Design review of a minibinder against endoribonuclease YbeY

The target is YbeY from the Terrabacteria group, possibly a single domain of it: MRVSVTVQVRRPGITARRLQQIVRHVVRRHRSRIGSEIGVALVSDRTIRTLNAVFLHHDFPTDVLAFPAGPRNGPPPAGTGRYGGDIVISVDRARVQARAVGHPVGTEIALLAVHGVLHLLGYNDHRPRQASRMARRQRTLLAEAGIEVAG

The starting design is an 86-residue helical minibinder: MNKNKTKKERRIENVEKQLKEVNKELEELKKIPEYKDYFKEFDKMEFPNDIEFLKALMEVLKNVPGPEAFALFVKAAKALDDLKDL

Structure prediction before any mutation:
């Protein structure tokens, strides 16, 4: 699994290498057909809003976006390599959320990255029961990666 | 190295640097056989300014899979945002 990280903000609070390790961990913990490559971008609020507008994401929060590489609910196209998709994280939103919860921004970015990968894997959080299941999975995966999330 | 540059002149130079990087990475992406056909119609287009170039590029890139295309898309978005602030 190759994870490509683009950092467009200063002091994101987590290294690209650490973020790659976390994303690879989440994929390995699932018997995944997501593909061999995932892109991750750490951006500003302004840039994530621009990306959201271009992709016409309907009313999703602007803290993390997940973009499948193939058809919305299907595998990536055969013969083009196996792209798992892309994740965009607003570091500005992560900083606000980290302050509100009381943990480091790097922990929040890791949580958002896990959240994004779970969406690429087919999880969703549209209904309360689904959201609870996803949140438990996120906490478990972070703990396995050595990251404790309070609460 | 003009030490008397205004803030606006520094912002223009930064955007110009970003545009050069976007164009360079676009040309590198086009060299990859799996990607060259995505840009056939784009290559026939002419743009009146860099804002329209970046908008059109982003429309193409949103449908191009892979981490290199995505990284370029993110860079194009930032360049567009910075250019609109001038």
């Amino acid at each position: 699994m190759r994870v490509s990280v683009t950092v467009q903000v200063r002091r994101p609070g987590i290294t690209a290498r650490r973020l790659q390790q976390i994303v690879r961990h989440v994929v390995r913990r699932h018997r995944s057909r997501i593909g061999s490559e995932i892109g991750v971008a750490l951006v500003s609020d302004r840039t994530i809003r621009t990306l959201n507008a271009v992709f016409l994401h309907h009313d999703f929060p602007t803290d993390v976006l997940a973009f499948p590489a193939g058809p919305r609910n299907g595998p990536p196209p055969a013969g083009t390599g196996r792209y798992g998709g892309d994740i965009v994280i607003s570091v500005d939103r992560a900083r606000v959320q980290a302050r509100a919860v009381g943990h480091p921004v790097g922990t929040e970015i890791a949580l958002l990255a896990v959240h994004g990968v779970l969406h690429l894997l087919g999880y969703n959080d549209h209904r309360p029961r689904q959201a609870s299941r996803m949140a438990r999975r996120q906490r478990t995966l972070l703990a396995e990666a050595g990251i404790e999330v309070a609460g | 190295m003009n030490k008397n540059k205004t803030k606006k002149e520094r912002r223009i130079e930064n955007v110009e640097k970003q545009l050069k990087e976007v164009n360079k990475e676009l040309e590198e992406l086009k060299k990859i056989p799996e990607y060259k056909d995505y840009f056939k119609e784009f290559d026939k287009m002419e743009f009146p300014n860099d804002i329209e170039f970046l908008k059109a590029l982003m429309e193409v890139l949103k449908n191009v899979p892979g981490p290199e295309a995505f990284a370029l898309f993110v860079k194009a978005a930032k360049a567009l945002d910075d250019l609109k602030d001038l």

The binder meets the target mainly through its fourth helix. Midway along it, Phe70, Phe73, Val74 and Ala77 cover a largely hydrophobic surface formed by target strand residues Ala41, Phe67 and Val88 and target helix residues Leu51, Val54 and Phe55. The start of the binder helix lies near target Glu37 and Tyr83, and its far end near target Arg46 and Thr50.

All structures and outcomes here are computed, and none has been checked by experiment. Each variant is made from and compared with the working design, the best so far. Edited residues always belong to the binder.

The first variant changes Glu68 to Ile, Phe70 to Asp and Phe73 to His. Glu68 forms a salt bridge with target Arg2, while the two rings cover the hydrophobic surface. The variant is predicted to bind more weakly, and its placement is uncertain. Putting a carboxylate against nonpolar side chains is a plausible cost, though the edits cannot be separated.

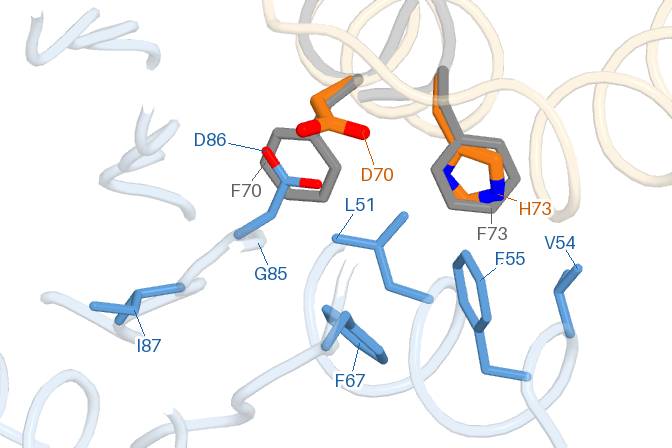
Phe70 to Asp and Phe73 to His are overlaid on the earlier pose, with old side chains gray, new ones orange and target residues, including Leu51, Phe55 and Phe67, blue. These views use one predicted model apiece and draw its polar contacts as dashes; only those that persist from model to model count as bonds in the text.

Next come Tyr35 to Leu, Ala77 to Arg and Lys78 to Ile. Tyr35, in the second helix, has no lasting contact, Ala77 rests on target Leu51, and Lys78 lies against target Gln8. Predicted binding is weaker, with no reliable pose. Arginine may be too long and polar for the space alanine occupies.

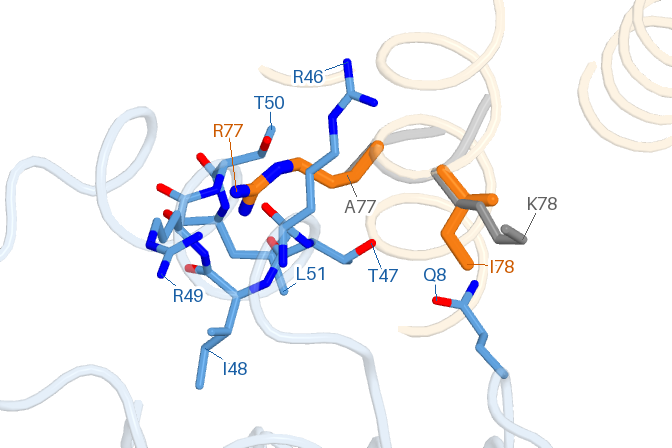
Ala77 to Arg and Lys78 to Ile are overlaid on the earlier pose near target Gln8, Thr50 and Leu51.

Another variant combines Lys75 to Arg, Ala77 to Lys, Lys84 to Glu and Asp85 to His. Lys75 grazes target Gln8, Ala77 meets target Leu51, Lys84 has no regular partner, and Asp85 pairs with target Arg46. This set is also predicted to bind more weakly. Its contacts are unresolved, but a charge beside the target leucine or the removal of the salt bridge could be responsible.

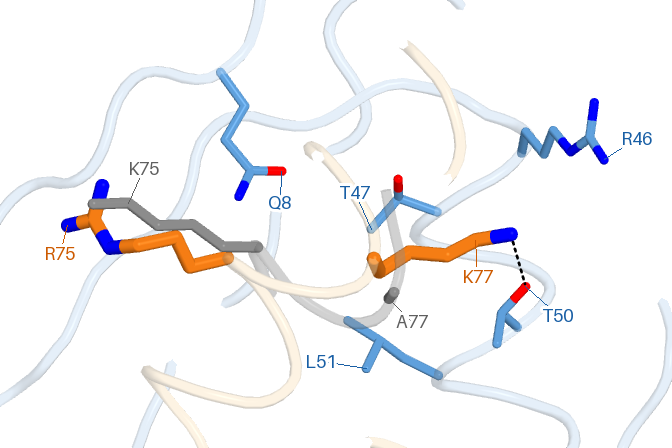
Ala77 to Lys and Lys75 to Arg are shown with target Gln8, Thr47 and Leu51.

Asn63 to His alters a third-helix residue that makes no consistent contact. Predicted binding is about the same, and the edit is not kept. The variant cannot be placed with confidence, so the role of the histidine is unknown.

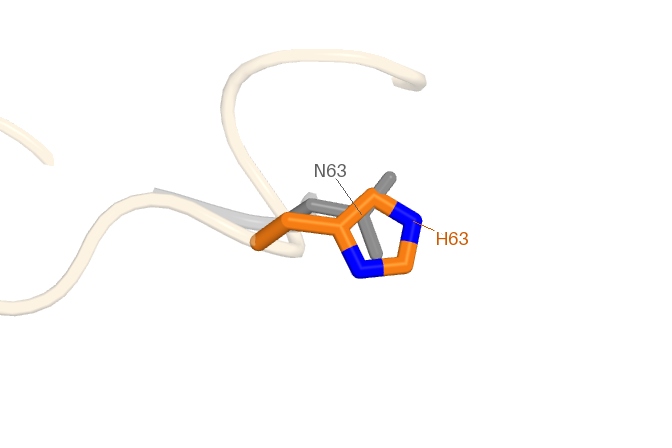
Asn63 to His is shown with no target residue close enough to draw.

Lys62 to Arg, Pro65 to Ala, Glu68 to Arg and Phe70 to Tyr are tried together. Lys62 lies on target Val54 and Phe55, loop residue Pro65 brushes target Tyr83, Glu68 pairs with target Arg2, and Phe70 sits among target Ala41, Phe67, Asp86 and Val88. Weaker binding is predicted, without a dependable pose. Arg68 might repel the target arginine, and the tyrosine hydroxyl might be costly to bury.

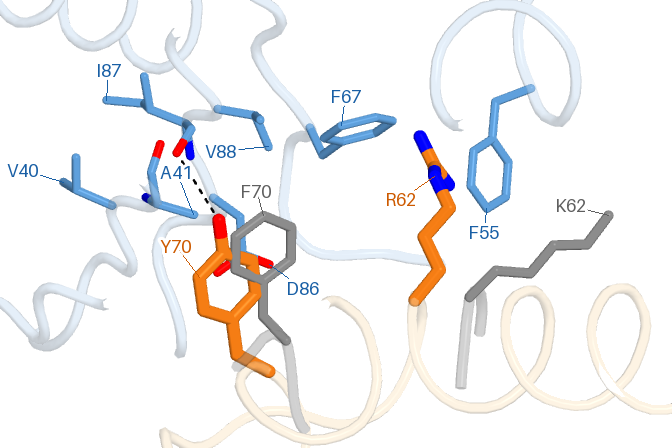
Phe70 to Tyr and Lys62 to Arg appear with target Phe55, Phe67, Asp86 and Val88.

Arg11 to Lys keeps the charge at a first-helix position with no stable target contact. It leaves predicted binding essentially unchanged, and the starting design stays. Even this mild edit gives an uncertain placement, which suggests that such uncertainty need not mean an edit has broken a contact.

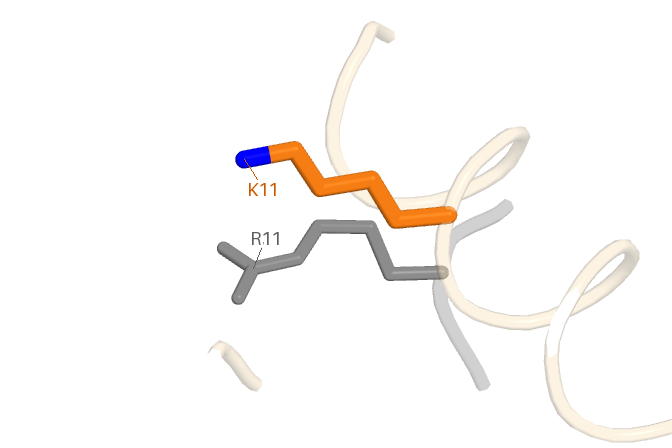
Arg11 to Lys is shown with no target residue in drawing range.

Pro67 to Val edits the start of the fourth helix, where the proline touches target Glu37 and Tyr83. The variant is predicted to bind much more tightly and becomes the working design. Valine keeps both neighbours and also reaches target Ser4 and Ile38. Elsewhere, binder Tyr35 settles on target Thr80, binder Lys62 hydrogen bonds to the backbone of target Val54, and binder Asp81 gains a salt bridge with target Arg46. The branched side chain probably fits the strand surface better and helps seat the whole helix.

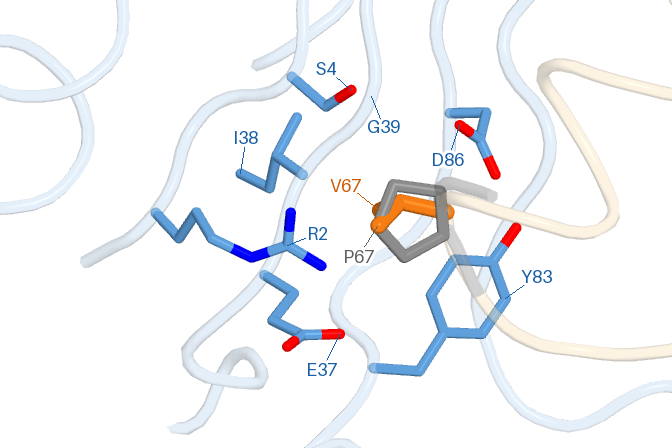
Pro67 to Val is shown among target Ser4, Glu37, Ile38 and Tyr83.

On this background come Pro65 to Val, Gly66 to Val and Ala77 to Gln. Pro65 now lies against target Pro76, Pro77 and Tyr83, Gly66 skims target Tyr83 and Asp86, and Ala77 remains on target Leu51. Predicted binding is much weaker, and no clear pose emerges. Proline and glycine may shape the turn into the fourth helix in a way valines cannot, or glutamine may crowd the target leucine.

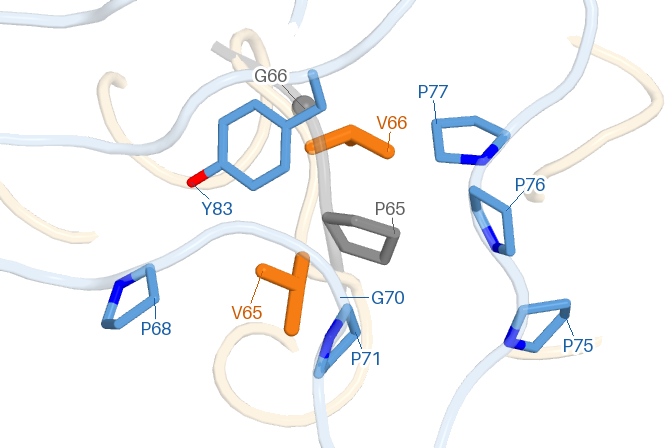
Pro65 to Val and Gly66 to Val are overlaid on the earlier pose beside target Pro76, Pro77 and Tyr83.

Asp81 to Arg reverses the charge of a residue that pairs with target Arg46 and hydrogen bonds to target Thr47 and Thr50. With this edit alone, the design is predicted to bind far more weakly. The new contacts are uncertain, but arginine would bring like charges together and could not accept hydrogen bonds as the carboxylate does.

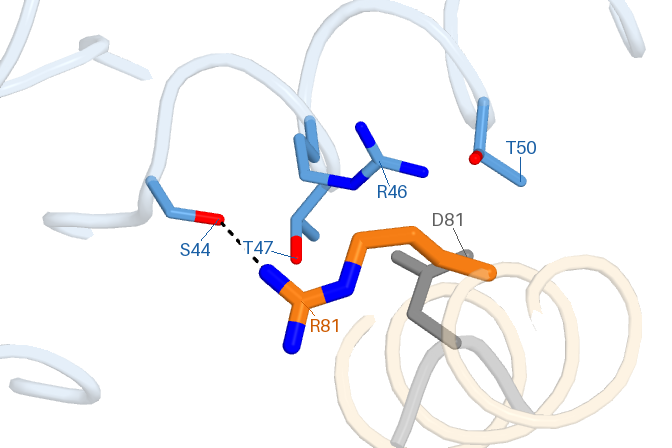
Asp81 to Arg appears with target Arg46, Thr47 and Thr50.

Val74 to Phe enlarges a residue that touches target Ala41 and has a backbone hydrogen bond with target Gln8. Much weaker binding is predicted, with no trustworthy placement. There is probably too little room for a ring where the helix runs close to the target strands.

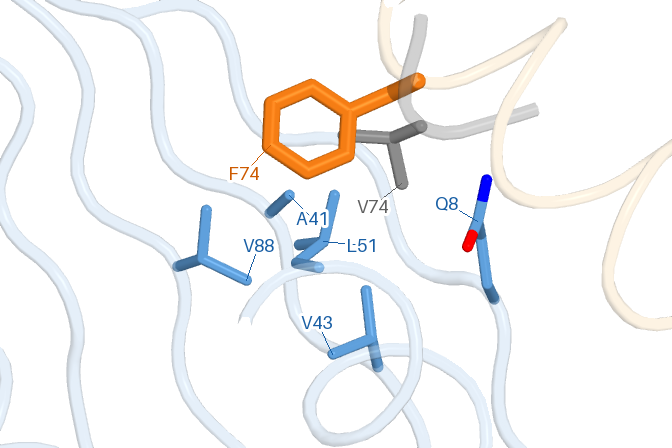
Val74 to Phe is shown near target Gln8, Ala41 and Val43.

The next variant carries Tyr35 to Arg, Gly66 to Tyr, Phe70 to Met and Asp85 to Glu. Tyr35 rests on target Pro77 and Thr80, Gly66 lightly meets target Tyr83 and Asp86, Phe70 contacts target Phe67, Asp86 and Val88, and Asp85 pairs with target Arg46. It is predicted to bind much more weakly. With the pose unresolved, bulk in the turn and loss of the central ring are only candidate causes.

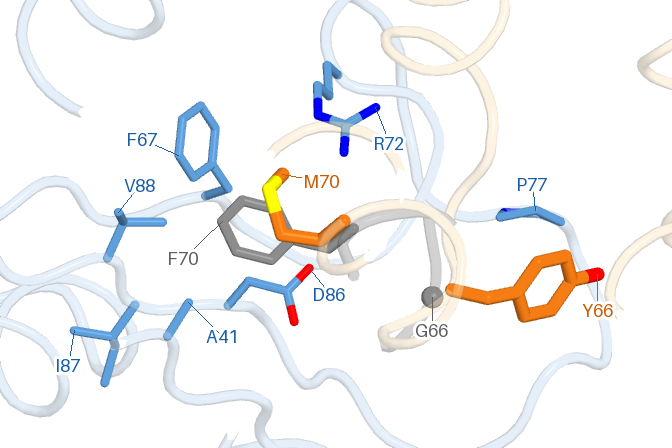
Phe70 to Met and Gly66 to Tyr appear with target Phe67, Pro77, Asp86 and Val88.

Tyr35 to Ile, Ala71 to Ser and Asp81 to Leu follow. Tyr35 touches target Pro77 and Thr80, Ala71 just reaches target Thr6, and Asp81 engages target Arg46, Thr47 and Thr50. Predicted binding weakens sharply. Ile35 has no lasting contact, Ser71 still only grazes the threonine, and Leu81 lies against target Arg46 without the polar bonds. Binder Lys62 also loses its hold on target Val54. Removing the carboxylate is a likely contributor, in line with Asp81 to Arg.

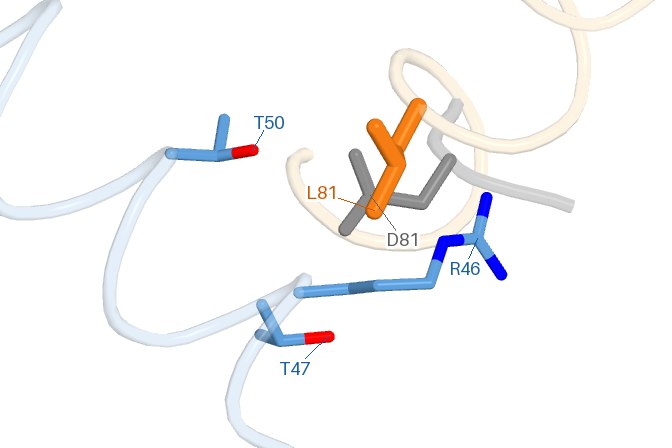
Asp81 to Leu is shown beside target Arg46, Thr47 and Thr50.

Phe70 to Leu replaces the ring on target Phe67, Asp86 and Val88 with a smaller aliphatic group. The result is predicted to bind far more weakly and has no well-defined pose. Hydrophobicity alone seems insufficient here, and the reach and flat face of phenylalanine probably matter.

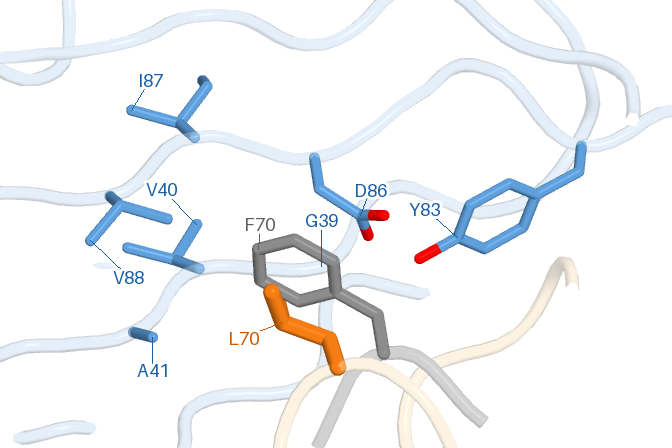
Phe70 to Leu appears among target Ala41, Asp86 and Val88.

A further variant makes Glu21 to Val, Ile32 to Val, Asn63 to His and Lys84 to Glu. Glu21, in the first helix, and Ile32, in a loop, have no regular target partner, while Asn63 brushes target Asn73 and Lys84 brushes target Arg46. It is predicted to bind more tightly, and all four edits enter the working design. Only Glu84 makes a steady contact, a salt bridge with target Arg46. Turning repulsion into attraction is a reasonable explanation, but the edit is never isolated, and it also belonged to an earlier set with weaker predicted binding.

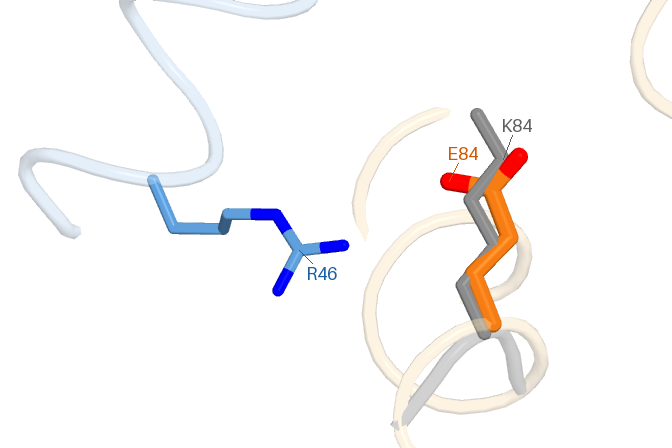
Lys84 to Glu is shown with target Arg46.

Glu13 to Asp, Met58 to Leu and Phe73 to Ala are then combined. Glu13 has no consistent contact, Met58 in the third helix skims target Thr50 and Val54, and Phe73 covers target Leu51, Val54 and Phe55. Much tighter binding is predicted, and all three are carried forward. Leu58 rests on target Val54, and Ala73 retains only target Phe55, which binder Phe70 now reaches too. Binder Val74 trades its hydrogen bond with target Gln8 for packing against it. Removing a bulky ring may let its neighbours fit better, although the leucine could share the credit.

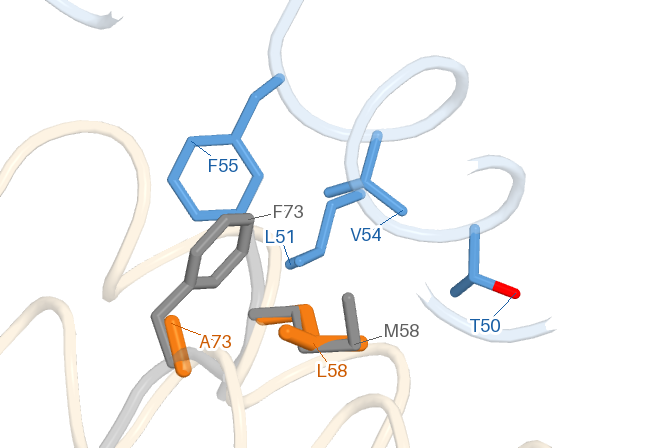
Phe73 to Ala and Met58 to Leu appear with target Thr50, Leu51, Val54 and Phe55.

Asn4 to Gly changes a loop residue near the binder's amino terminus that does not engage the target. Predicted binding stays about level, so the working design is retained. Glycine finds no partner either, as expected away from the interface.

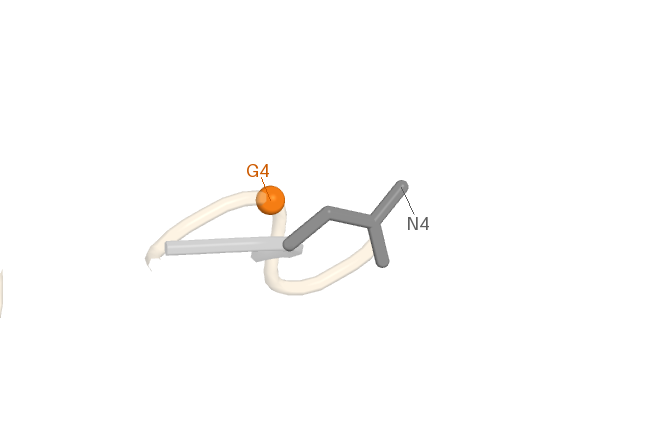
Asn4 to Gly is shown without target residues, none being near enough to draw.

The next set is Glu34 to Lys, Val67 to Arg, Lys78 to Tyr and Asp85 to Lys. Glu34 has no stable contact, Val67 sits among target Ser4, Glu37, Ile38 and Tyr83, Lys78 meets target Gln8, and Asp85 pairs with target Arg46. The variant is predicted to bind much more weakly. Lys34 hydrogen bonds to the backbone of target Gly79, and Tyr78 stays on target Gln8, which binder Val74 leaves. Arg67 forms a salt bridge with target Glu37, but gives up target Ser4 and Ile38 and approaches the positive target Arg2. Lys85 loses the pairing with target Arg46. The new polar bonds apparently cannot offset these costs.

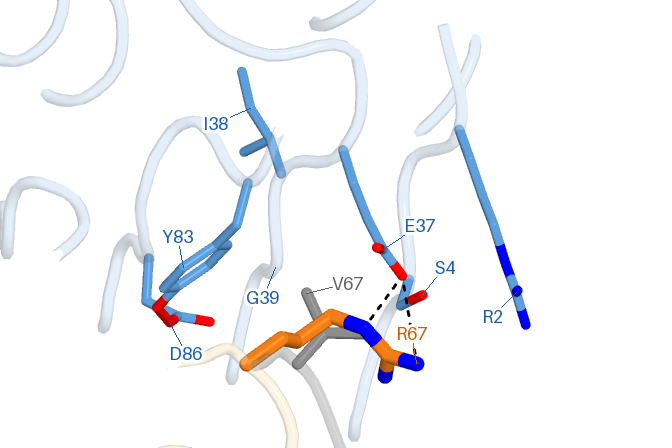
Val67 to Arg is shown with target Arg2, Ser4, Glu37 and Tyr83.

Phe70 to Met, Lys75 to Gln, Lys78 to Leu and Asp81 to Tyr all fall on the fourth helix. Phe70 contacts target Phe55, Phe67, Asp86 and Val88, Lys75 grazes target Thr6 and Gln8, Lys78 lies on that glutamine, and Asp81 bonds to target Arg46, Thr47 and Thr50. Predicted binding is far weaker, and the placement is unreliable. The likely cause is the removal of Phe70 and Asp81, each already sensitive to a single edit.

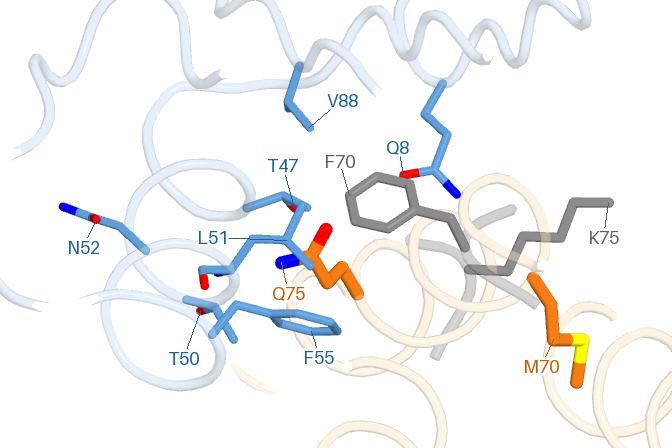
Phe70 to Met and Lys75 to Gln are overlaid on the earlier pose with target Gln8, Leu51, Phe55 and Val88.

Leu58 to Met, Val67 to Leu and Ala73 to Asn are made together. Leu58 touches target Val54, Val67 lies by target Ser4, Glu37, Ile38 and Tyr83, and Ala73 meets target Phe55. This variant is predicted to bind much more weakly. Met58 adds target Thr50 and Leu67 adds target Arg2, while Asn73 only brushes target Leu51 and Phe55. Binder Phe70 exchanges target Phe55 for target Ala41, and binder Val74 regains its hydrogen bond with target Gln8. The contacts do not clearly explain so large a drop, though a polar amide may suit this hydrophobic patch poorly.

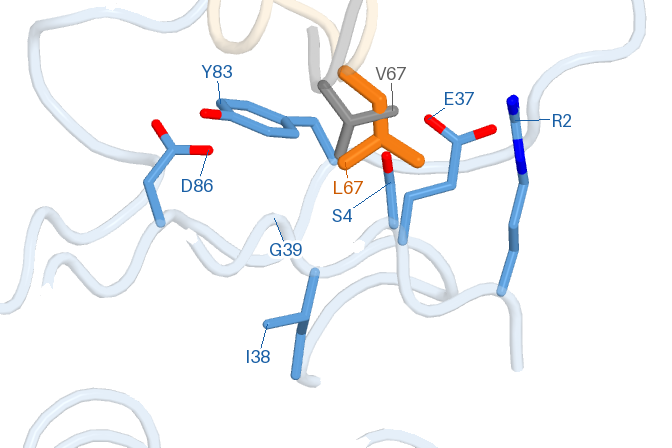
Val67 to Leu appears with target Arg2, Ser4, Glu37, Ile38 and Tyr83.

The best design overall carries Glu13 to Asp, Glu21 to Val, Ile32 to Val, Met58 to Leu, Asn63 to His, Pro67 to Val, Phe73 to Ala and Lys84 to Glu. It is predicted to bind much more tightly than the start, and its interface is modelled with confidence.

Its sequence is: MNKNKTKKERRIDNVEKQLKVVNKELEELKKVPEYKDYFKEFDKMEFPNDIEFLKALLEVLKHVPGVEAFALAVKAAKALDDLEDL

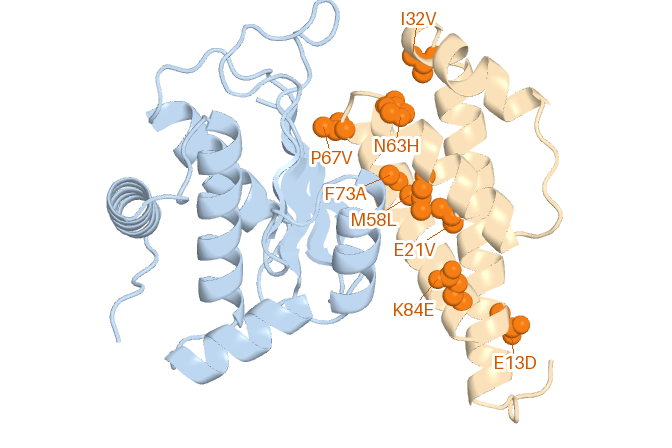
The final complex is shown with the target pale blue, the binder pale orange and the side chains that differ from the start as orange spheres.

Against YbeY, the predictions favor a helix with a closely fitted hydrophobic face and an acidic end. Single edits give the firmest support to three binder residues: a compact, branched Val67 against target Ser4, Glu37, Ile38 and Tyr83, an aromatic Phe70 among target Phe55, Phe67 and Val88, and the carboxylate of Asp81 at target Arg46, Thr47 and Thr50. Binder Glu84 and Asp85 add negative charge around the same arginine, though their value is inferred from combined edits.

Between these anchors, the predictions favor modest nonpolar side chains, with binder Val74 on target Ala41 and, less certainly, Ala73 on target Phe55 and Ala77 on target Leu51. From the third helix, Leu58 and Lys62 support the interface at target Val54 and Phe55. The predictions disfavor replacing binder Phe70 or Asp81 and placing a ring at position 74. On the weaker evidence of combined edits, they also disfavor larger residues at binder position 67, polar ones at 73 or 77, bulk in the Pro65 and Gly66 turn, and positive charge at 85, facing target Arg46.